Mutating a nanobody against YukD

The target is YukD, a protein of the WXG100 secretion system of Lachnobacterium bovis: MKIIITITNPTNKVGYDIQIDNKQKISTTLKVCSENLAGLEFADRCKKIRLWDGGRLIPVEKTYDEAQIYSGSKIIVED

The starting binder is a nanobody (VHH): EVQLVESGGGLVQPGGSLRLSCVGSGRLSDFSSVGWYRQAPGQEPEFLARILSFGILVYADSVKGRFTISRDLAKSTVYLQMDYLKPEDTAVYYCNARGKSPTDEAWGQGTQVTVSS

Predicted complex (target, then binder):
């Protein structure tokens, strides 16, 4: 299922709206973003992401579906 | 070497729509990502949207909800659908393809979009 999320790095104030398949691993998103998006070059080294709402830490080996991440969610990556 | 050709630009009234096309001379699937940028005179290039590997689509916040990126692999073409166009969307629009190596990058020559009454 396609979902739309916001990926942000509050340290350098970058943010992107990203459409993804929720069956994909979060780590796949981070690797592809690190190769292609300014301000996210570090992202393939992240082991966890943080949800903006509630601050929950999620291991990047989970899929978005497994982590119950839905459209409209904002995730935070930090170096 | 891959060459990219943009088309579909033109003059349109505010509130109108255009669909831009980016056609590659080779297989666009041989590139890791394809995207759209624009540049108005005297300004830095602005990122708009990009198709990445694994079907990941990325949009700049400034065009969220108005622009849609898509591709047709059989035609080696990437599209940018632009809706609800505003005068501030006036610019030259470029497509860009990136390969697996940092030096594997191609730009089109651009297509002019003018939004005016």
């Amino acid at each position: 299922m396609k979902i739309i999320i916001t990926i942000t790095n509050p340290t350098n104030k970058v943010g992107y709206d990203i459409q993804i398949d929720n069956k994909q691993k979060i780590s796949t998103t981070l690797k592809v973003c690190s190769e292609n998006l300014a301000g996210l070059e570090f992202a393939d080294r992240c082991k966890k992401i943080r949800l903006w709402d509630g601050g929950r830490l999620i291991p990047v080996e989970k899929t978005y579906d497994e982590a119950q991440i839905y459209s409209g969610s904002k995730i935070i990556v930090e170096d | 070497e891959v060459q990219l050709v943009e088309s579909g630009g033109g003059l349109v009234q505010p509130g109108g729509s255009l669909r831009l096309s980016c056609v590659g001379s080779g297989r666009l699937s041989d590139f890791s990502s394809v995207g759209w940028y624009r540049q108005a005179p005297g300004q830095e290039p602005e990122f708009l949207a990009r198709i990445l590997s694994f079907g990941i689509l990325v949009y700049a916040d400034s065009v969220k909800g108005r622009f849609t990126i898509s591709r047709d692999l059989a035609k080696s073409t990437v599209y940018l659908q632009m809706d609800y166009l505003k005068p501030e969307d006036t610019a030259v629009y470029y497509c860009n393809a990136r390969g697996k190596s940092p030096t594997d990058e191609a730009w089109g020559q651009g297509t002019q979009v003018t939004v005016s009454s």

The site combines target strand residues, including Y16 through I20, with a helical surface formed by target T28, T29, V32, E35 and N36. The nanobody's CDR2 pairs backbone to backbone with target D17 and Q19 and lays hydrophobic side chains against the helix and strand. Numbering is sequential along each chain, not by an antibody scheme, and residues belong to the binder unless marked as the target's.

All structures and binding effects described here come from computational prediction, not from experiments. Each candidate is made from the template, the best design so far, and compared with it.

What happens when CDR2 takes S53W and L57Q together?

Result: Predicted affinity falls sharply, and the template stays. S53 grazed target V32, while L57 rested against target Q19 and paired with its backbone. The candidate cannot be placed reliably, so neither mutation can be singled out.

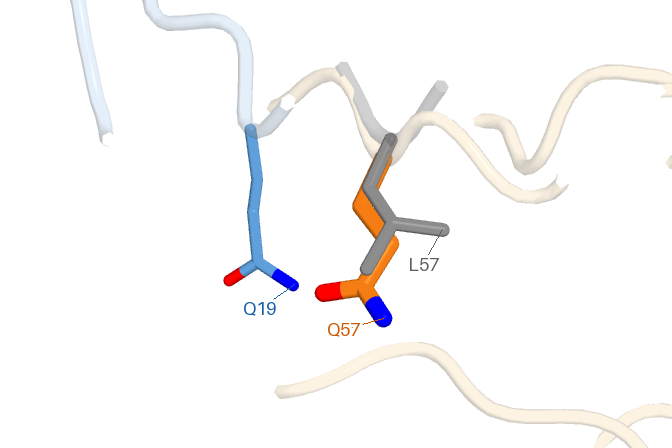
L57Q beside target Q19, with the candidate laid onto the template's pose, the old side chain gray, the new one orange and the target blue. The close-ups each come from a single predicted structure, whose polar contacts are dashed; the text counts only contacts that most of the models share.

How does L52F, in CDR2, fare?

Result: It is expected to hurt and is dropped. L52 sits against target V32 and N36, whereas phenylalanine yields no trustworthy pose. A rigid ring may fit this spot on the helix less well than leucine.

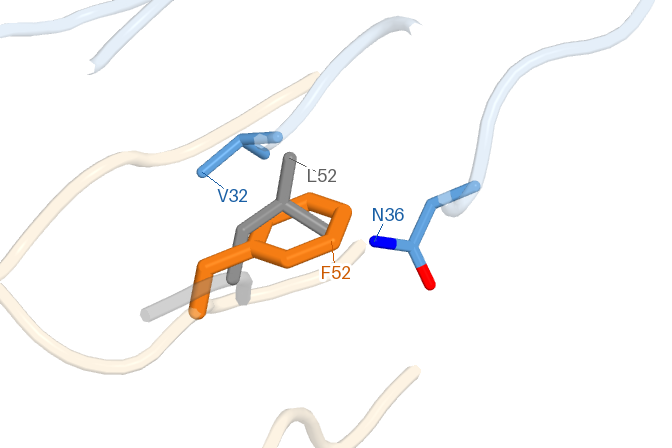
L52F with target V32 and N36.

What about L52I with S53R, both in CDR2?

Result: Predicted affinity is lower, so the template stands. With no dependable pose, the fate of the contacts with target V32 and N36 is unknown. Isoleucine branches closer to the backbone than leucine and may pack differently, but the arginine could also be responsible.

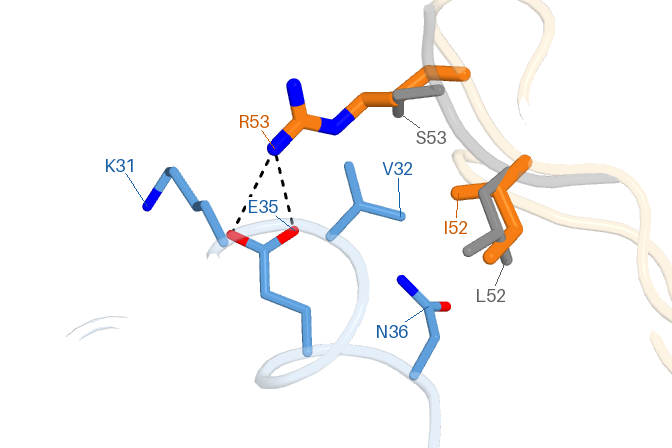
L52I and S53R with target K31, V32, E35 and N36.

What follows from R50I in CDR2 and R98W in CDR3?

Result: The calculation strongly disfavors the pair, and neither is kept. R50 lightly touched target N36, and R98 hydrogen-bonded to that residue's backbone. Hydrophobic replacements may suit this polar spot poorly, though the candidate's placement is too uncertain to tell.

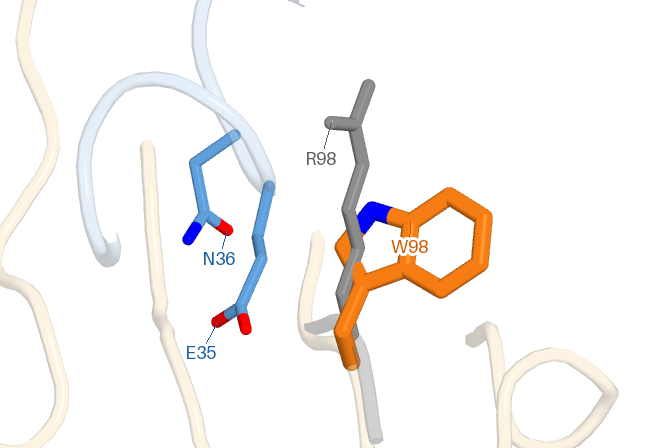
R98W with target E35 and N36, the candidate laid onto the template's pose.

What does L57A do in CDR2?

Result: Predicted affinity rises, and this candidate becomes the template. Alanine keeps the backbone hydrogen bond with target Q19 but gives up leucine's packing against it. Elsewhere, S33 and R98 lose their hydrogen bonds to target N36, and F47 leaves target Y16. Lost contacts do not explain a gain, but a small side chain may let the paired strands settle more comfortably.

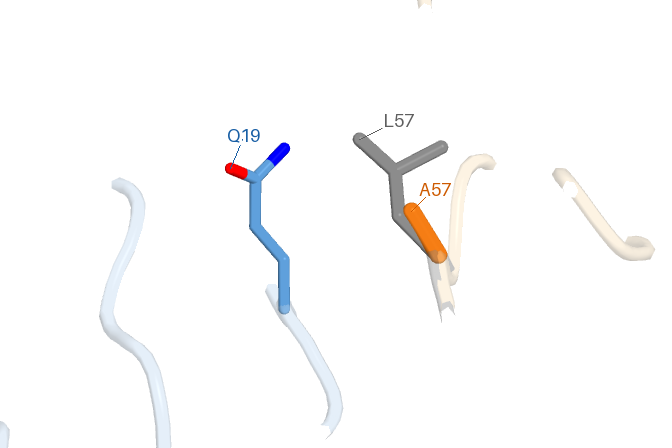
L57A with target Q19.

How does the calculation treat F54R, in CDR2?

Result: It is disfavored, and F54 stays. Arginine preserves the backbone hydrogen bond to target Q24 and the packing against target T28, but loses target V32. A flexible, charged chain probably covers that hydrophobic surface less well than a phenyl ring.

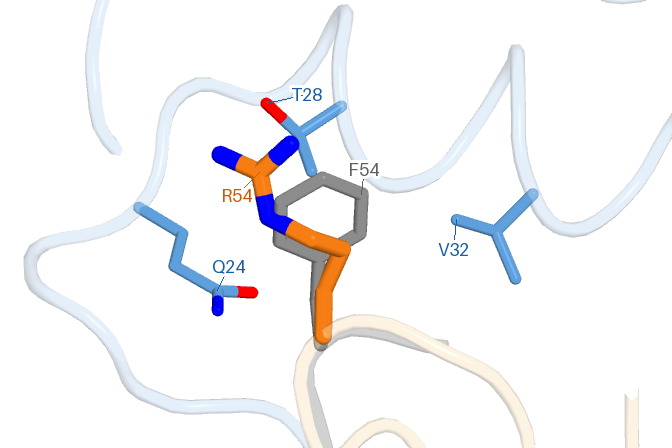
F54R with target Q24, T28 and V32.

What if CDR2 receives S53K and G55D?

Result: The pair is expected to help, and both join the template. Position 53 still grazes target V32 and now also target E35, while position 55 remains in light contact with target K2 and Q19. V58 loses its packing against target I18. Each new charge lies near an opposite one on the target, a plausible benefit, though the credit cannot be divided.

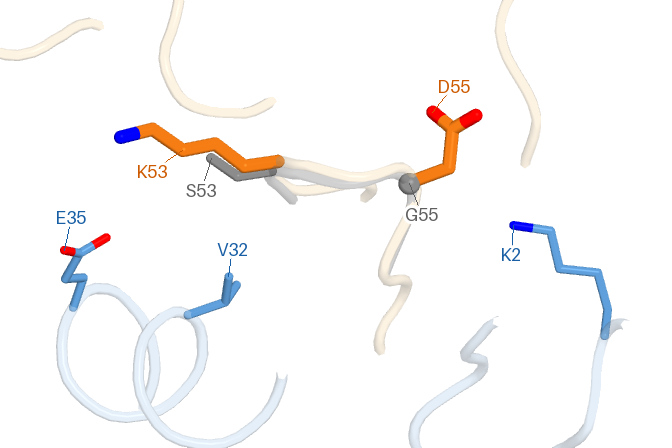
G55D and S53K with target K2, V32 and E35.

What is the effect of A57Y, in CDR2?

Result: Predicted affinity is much lower, and alanine remains. Tyrosine keeps the backbone bond with target Q19 and adds packing against it, and I56 gains contact with target Q24. However, Y59 loses the hydrogen bond and packing it has with target Q19 in the template. The added ring may crowd this stretch of strand.

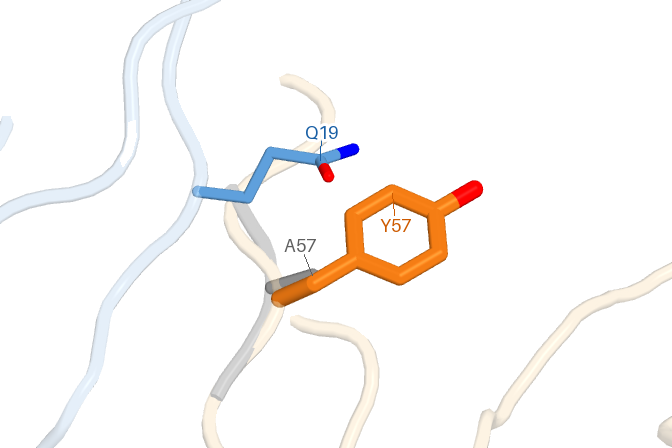
A57Y with target Q19.

How does K53V, in CDR2, compare?

Result: Predicted affinity falls, so lysine is retained. Valine packs against target V32, which lysine only brushed, but it removes the positive charge near target E35. That charge appears to be worth more here than extra hydrophobic contact.

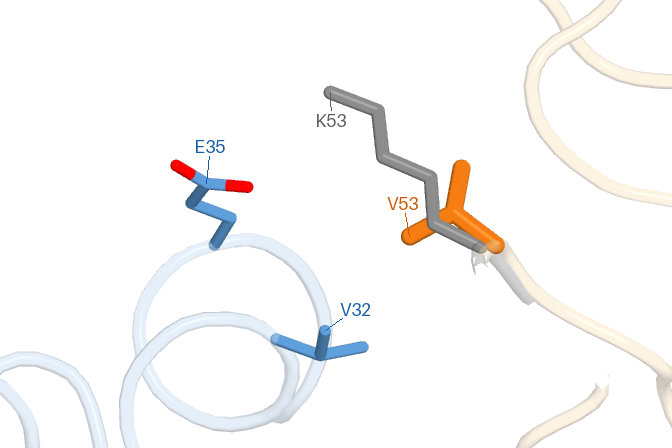
K53V with target V32 and E35.

What comes of Y59I, at the end of CDR2?

Result: The calculation favors it, and it enters the template. The backbone bond with target D17 persists, while tyrosine's hydrogen bond and packing with target Q19 disappear. V58 regains target I18, framework K64 packs against target I4, and the backbone of framework I69 hydrogen-bonds to target Q19. The smaller side chain may let these neighbors approach the target.

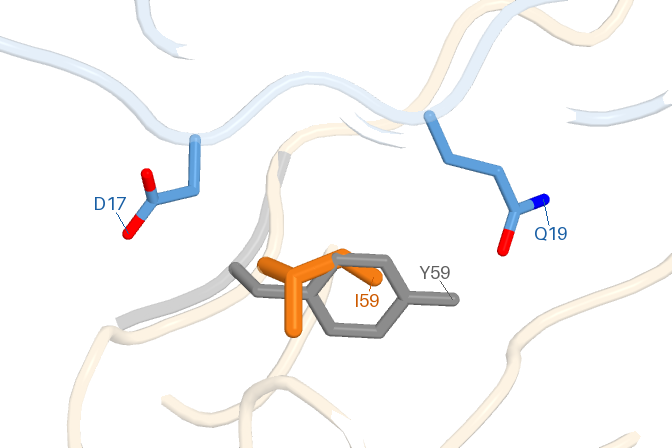
Y59I with target D17 and Q19.

What does S32L do in CDR1?

Result: Predicted affinity is about the same, and the template is unchanged. Neither serine nor leucine makes a lasting contact with the target, so the added hydrophobic surface seems to go unused.

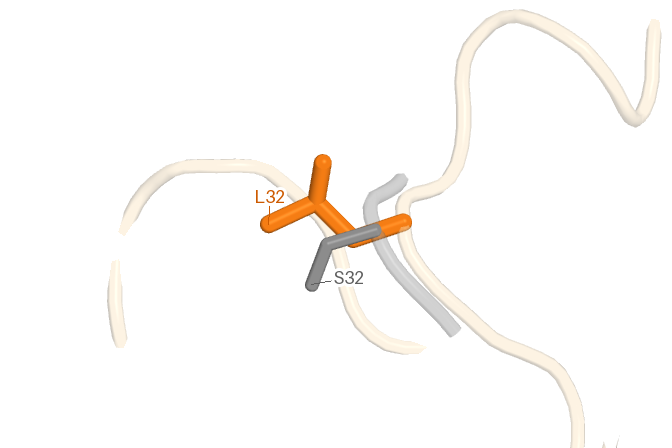
S32L, with no target residue near enough to draw.

What happens with F54Y, in CDR2?

Result: The calculation has no clear preference, and F54 is kept. Tyrosine reproduces the backbone bond to target Q24 and the packing against target T28 and V32. The shared ring seems to do the work, with the hydroxyl merely tolerated.

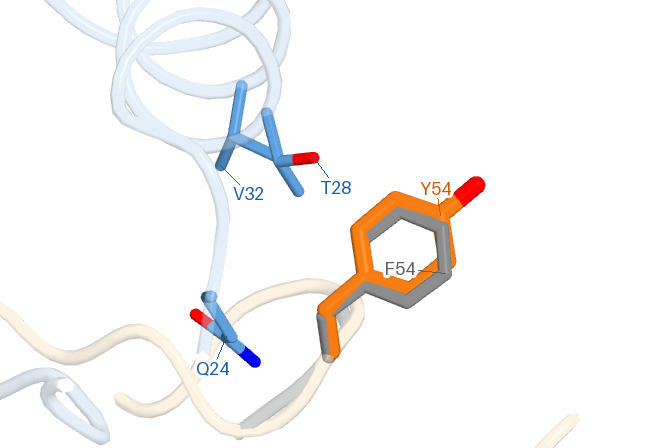
F54Y with target Q24, T28 and V32.

How does A57E, in CDR2, turn out?

Result: It is expected to hurt badly and is discarded. Glutamate keeps the backbone bond with target Q19, adds a hydrogen bond and packing there, and forms a salt bridge with target K2. S32, I56 and V58 also gain contacts with target N36, Q24 and Y16, respectively. Against this, F54 loses its backbone bond to target Q24, I56 leaves target T28, and K64 leaves target I4. Accommodating the longer side chain may shift the binder at a cost the new contacts cannot repay.

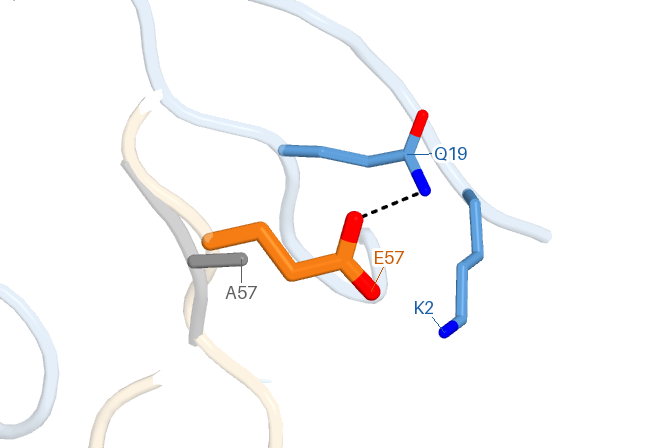
A57E with target K2 and Q19.

What about K100R, in CDR3?

Result: Predicted affinity holds roughly steady, and the template stays. Neither side chain engages the target consistently. I59 picks up packing against target Q19, without evident benefit.

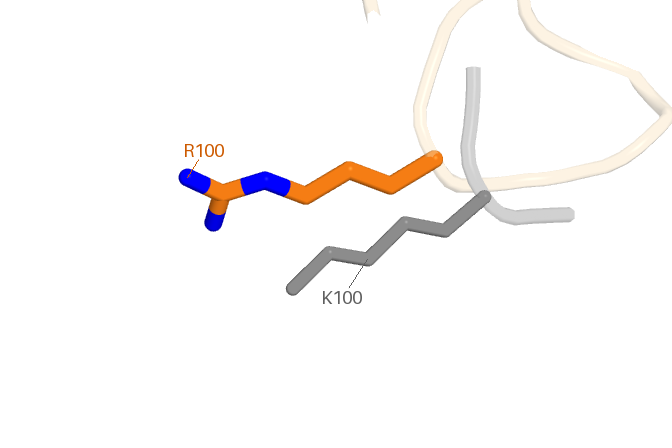
K100R, with no target residue near enough to draw.

What do F54W and D55Y do together in CDR2?

Result: Predicted affinity falls steeply, and both are dropped. Tryptophan keeps the backbone bond to target Q24 and contact with target T28, but loses target V32. Tyrosine, like aspartate, only skims target K2 and Q19, and it lacks the negative charge. Added bulk, lost charge or both could be the cause.

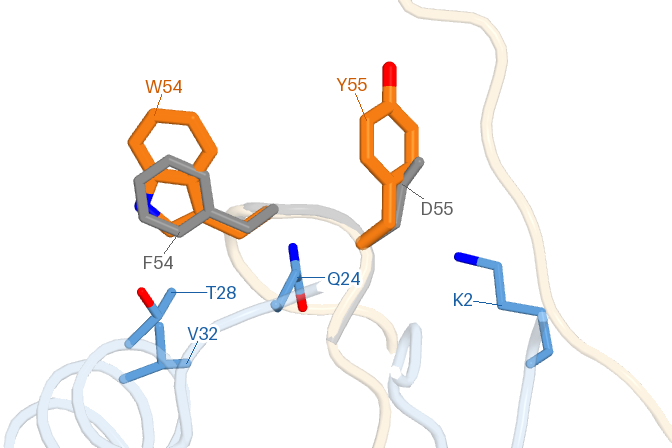
F54W and D55Y with target K2, Q24, T28 and V32.

How does F31Y fare in CDR1?

Result: It is expected to make little difference and is not carried forward. With or without the hydroxyl, the ring has no stable contact with the target.

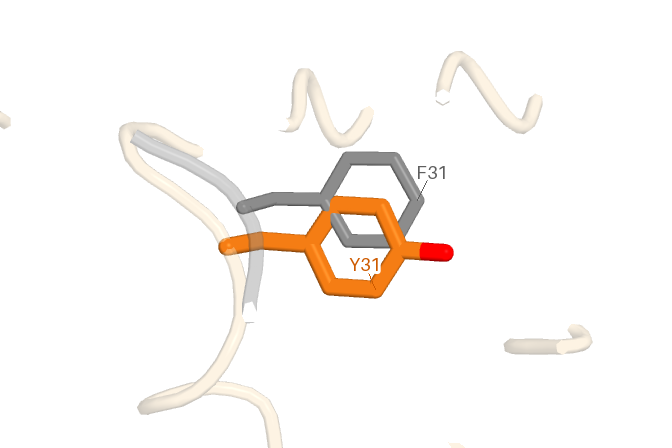
F31Y, with no target residue near enough to draw.

What if A57L restores the original CDR2 leucine?

Result: Predicted affinity is lower, and A57 stays. Leucine keeps the backbone bond and again packs against target Q19, but I56 loses target T28, V58 loses target I18, and K64 loses target I4. This supports the inference that bulk here costs packing elsewhere.

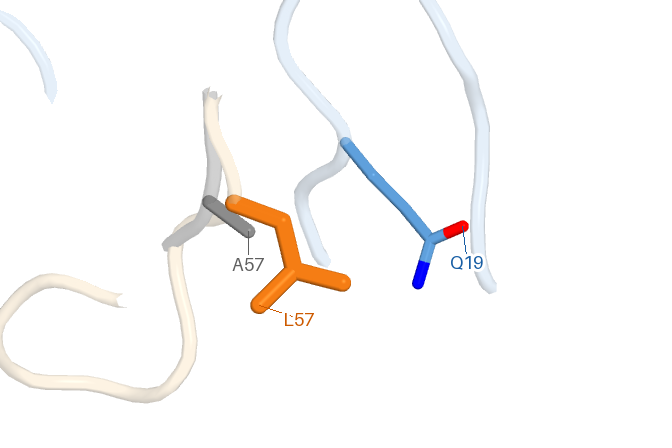
A57L with target Q19.

What follows from F54V with D55E, in CDR2?

Result: The calculation disfavors the pair, leaving the template in place. Valine holds none of phenylalanine's contacts with target Q24, T28 and V32. Glutamate brushes target K2 and Q19, as aspartate did, and also target I20. I56 gains target Q24 and I59 gains target Q19, while K64 loses target I4. The missing ring is a plausible cause, but the mutations are not tested separately.

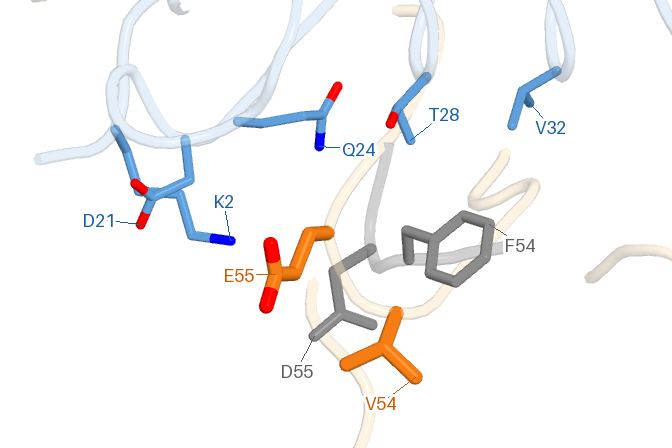
F54V and D55E with target K2, D21, Q24, T28 and V32.

The best design overall carries S53K, G55D, L57A and Y59I, with a confidently modelled interface and much higher predicted affinity than the start: EVQLVESGGGLVQPGGSLRLSCVGSGRLSDFSSVGWYRQAPGQEPEFLARILKFDIAVIADSVKGRFTISRDLAKSTVYLQMDYLKPEDTAVYYCNARGKSPTDEAWGQGTQVTVSS

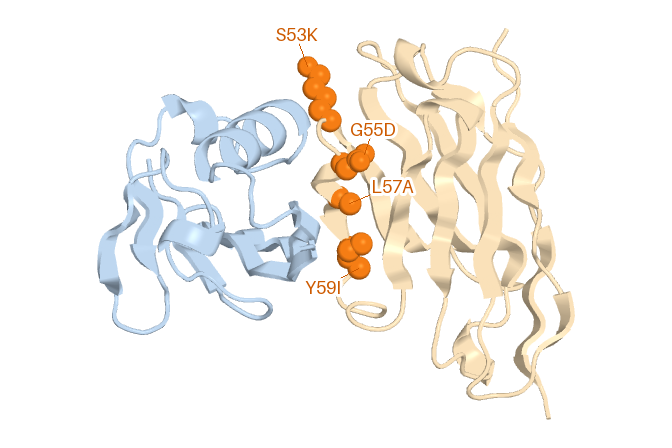
The whole final complex, with the target pale blue, the binder pale orange and the side chains that differ from the start as orange spheres.

For this target, the predictions favor an interface carried by CDR2. The backbones of A57 and I59 pair with target Q19 and D17, while V58 packs against target I18 and L37. Position 57 does best small, with alanine ahead of leucine, tyrosine and glutamate, and isoleucine is preferred to tyrosine at 59. The framework lends support: K64 forms a salt bridge with target D17 and packs against target I4, and the I69 backbone bonds to target Q19. D61 lies near the like charge of target D17, but no candidate tests it.

Against the helix, the favored design uses hydrophobic side chains: leucine at 52 on target V32 and N36, phenylalanine at 54 on target T28 and V32, and the unvaried I56 on target I20, T28, T29 and V32. Tyrosine serves about equally at 54. At the margin, complementary charges are favored as a pair, with K53 forming a salt bridge to target E35 in the final model and D55 lying near target K2.

The predictions argue against enlarging position 57, even when that adds contacts, and against phenylalanine at 52, valine at 53 or replacements at 54 that give up target V32. They also caution against replacing R50 and R98 together with hydrophobic residues. The mutations tried at 31, 32 and 100, which lack steady target contact, offer no predicted gain.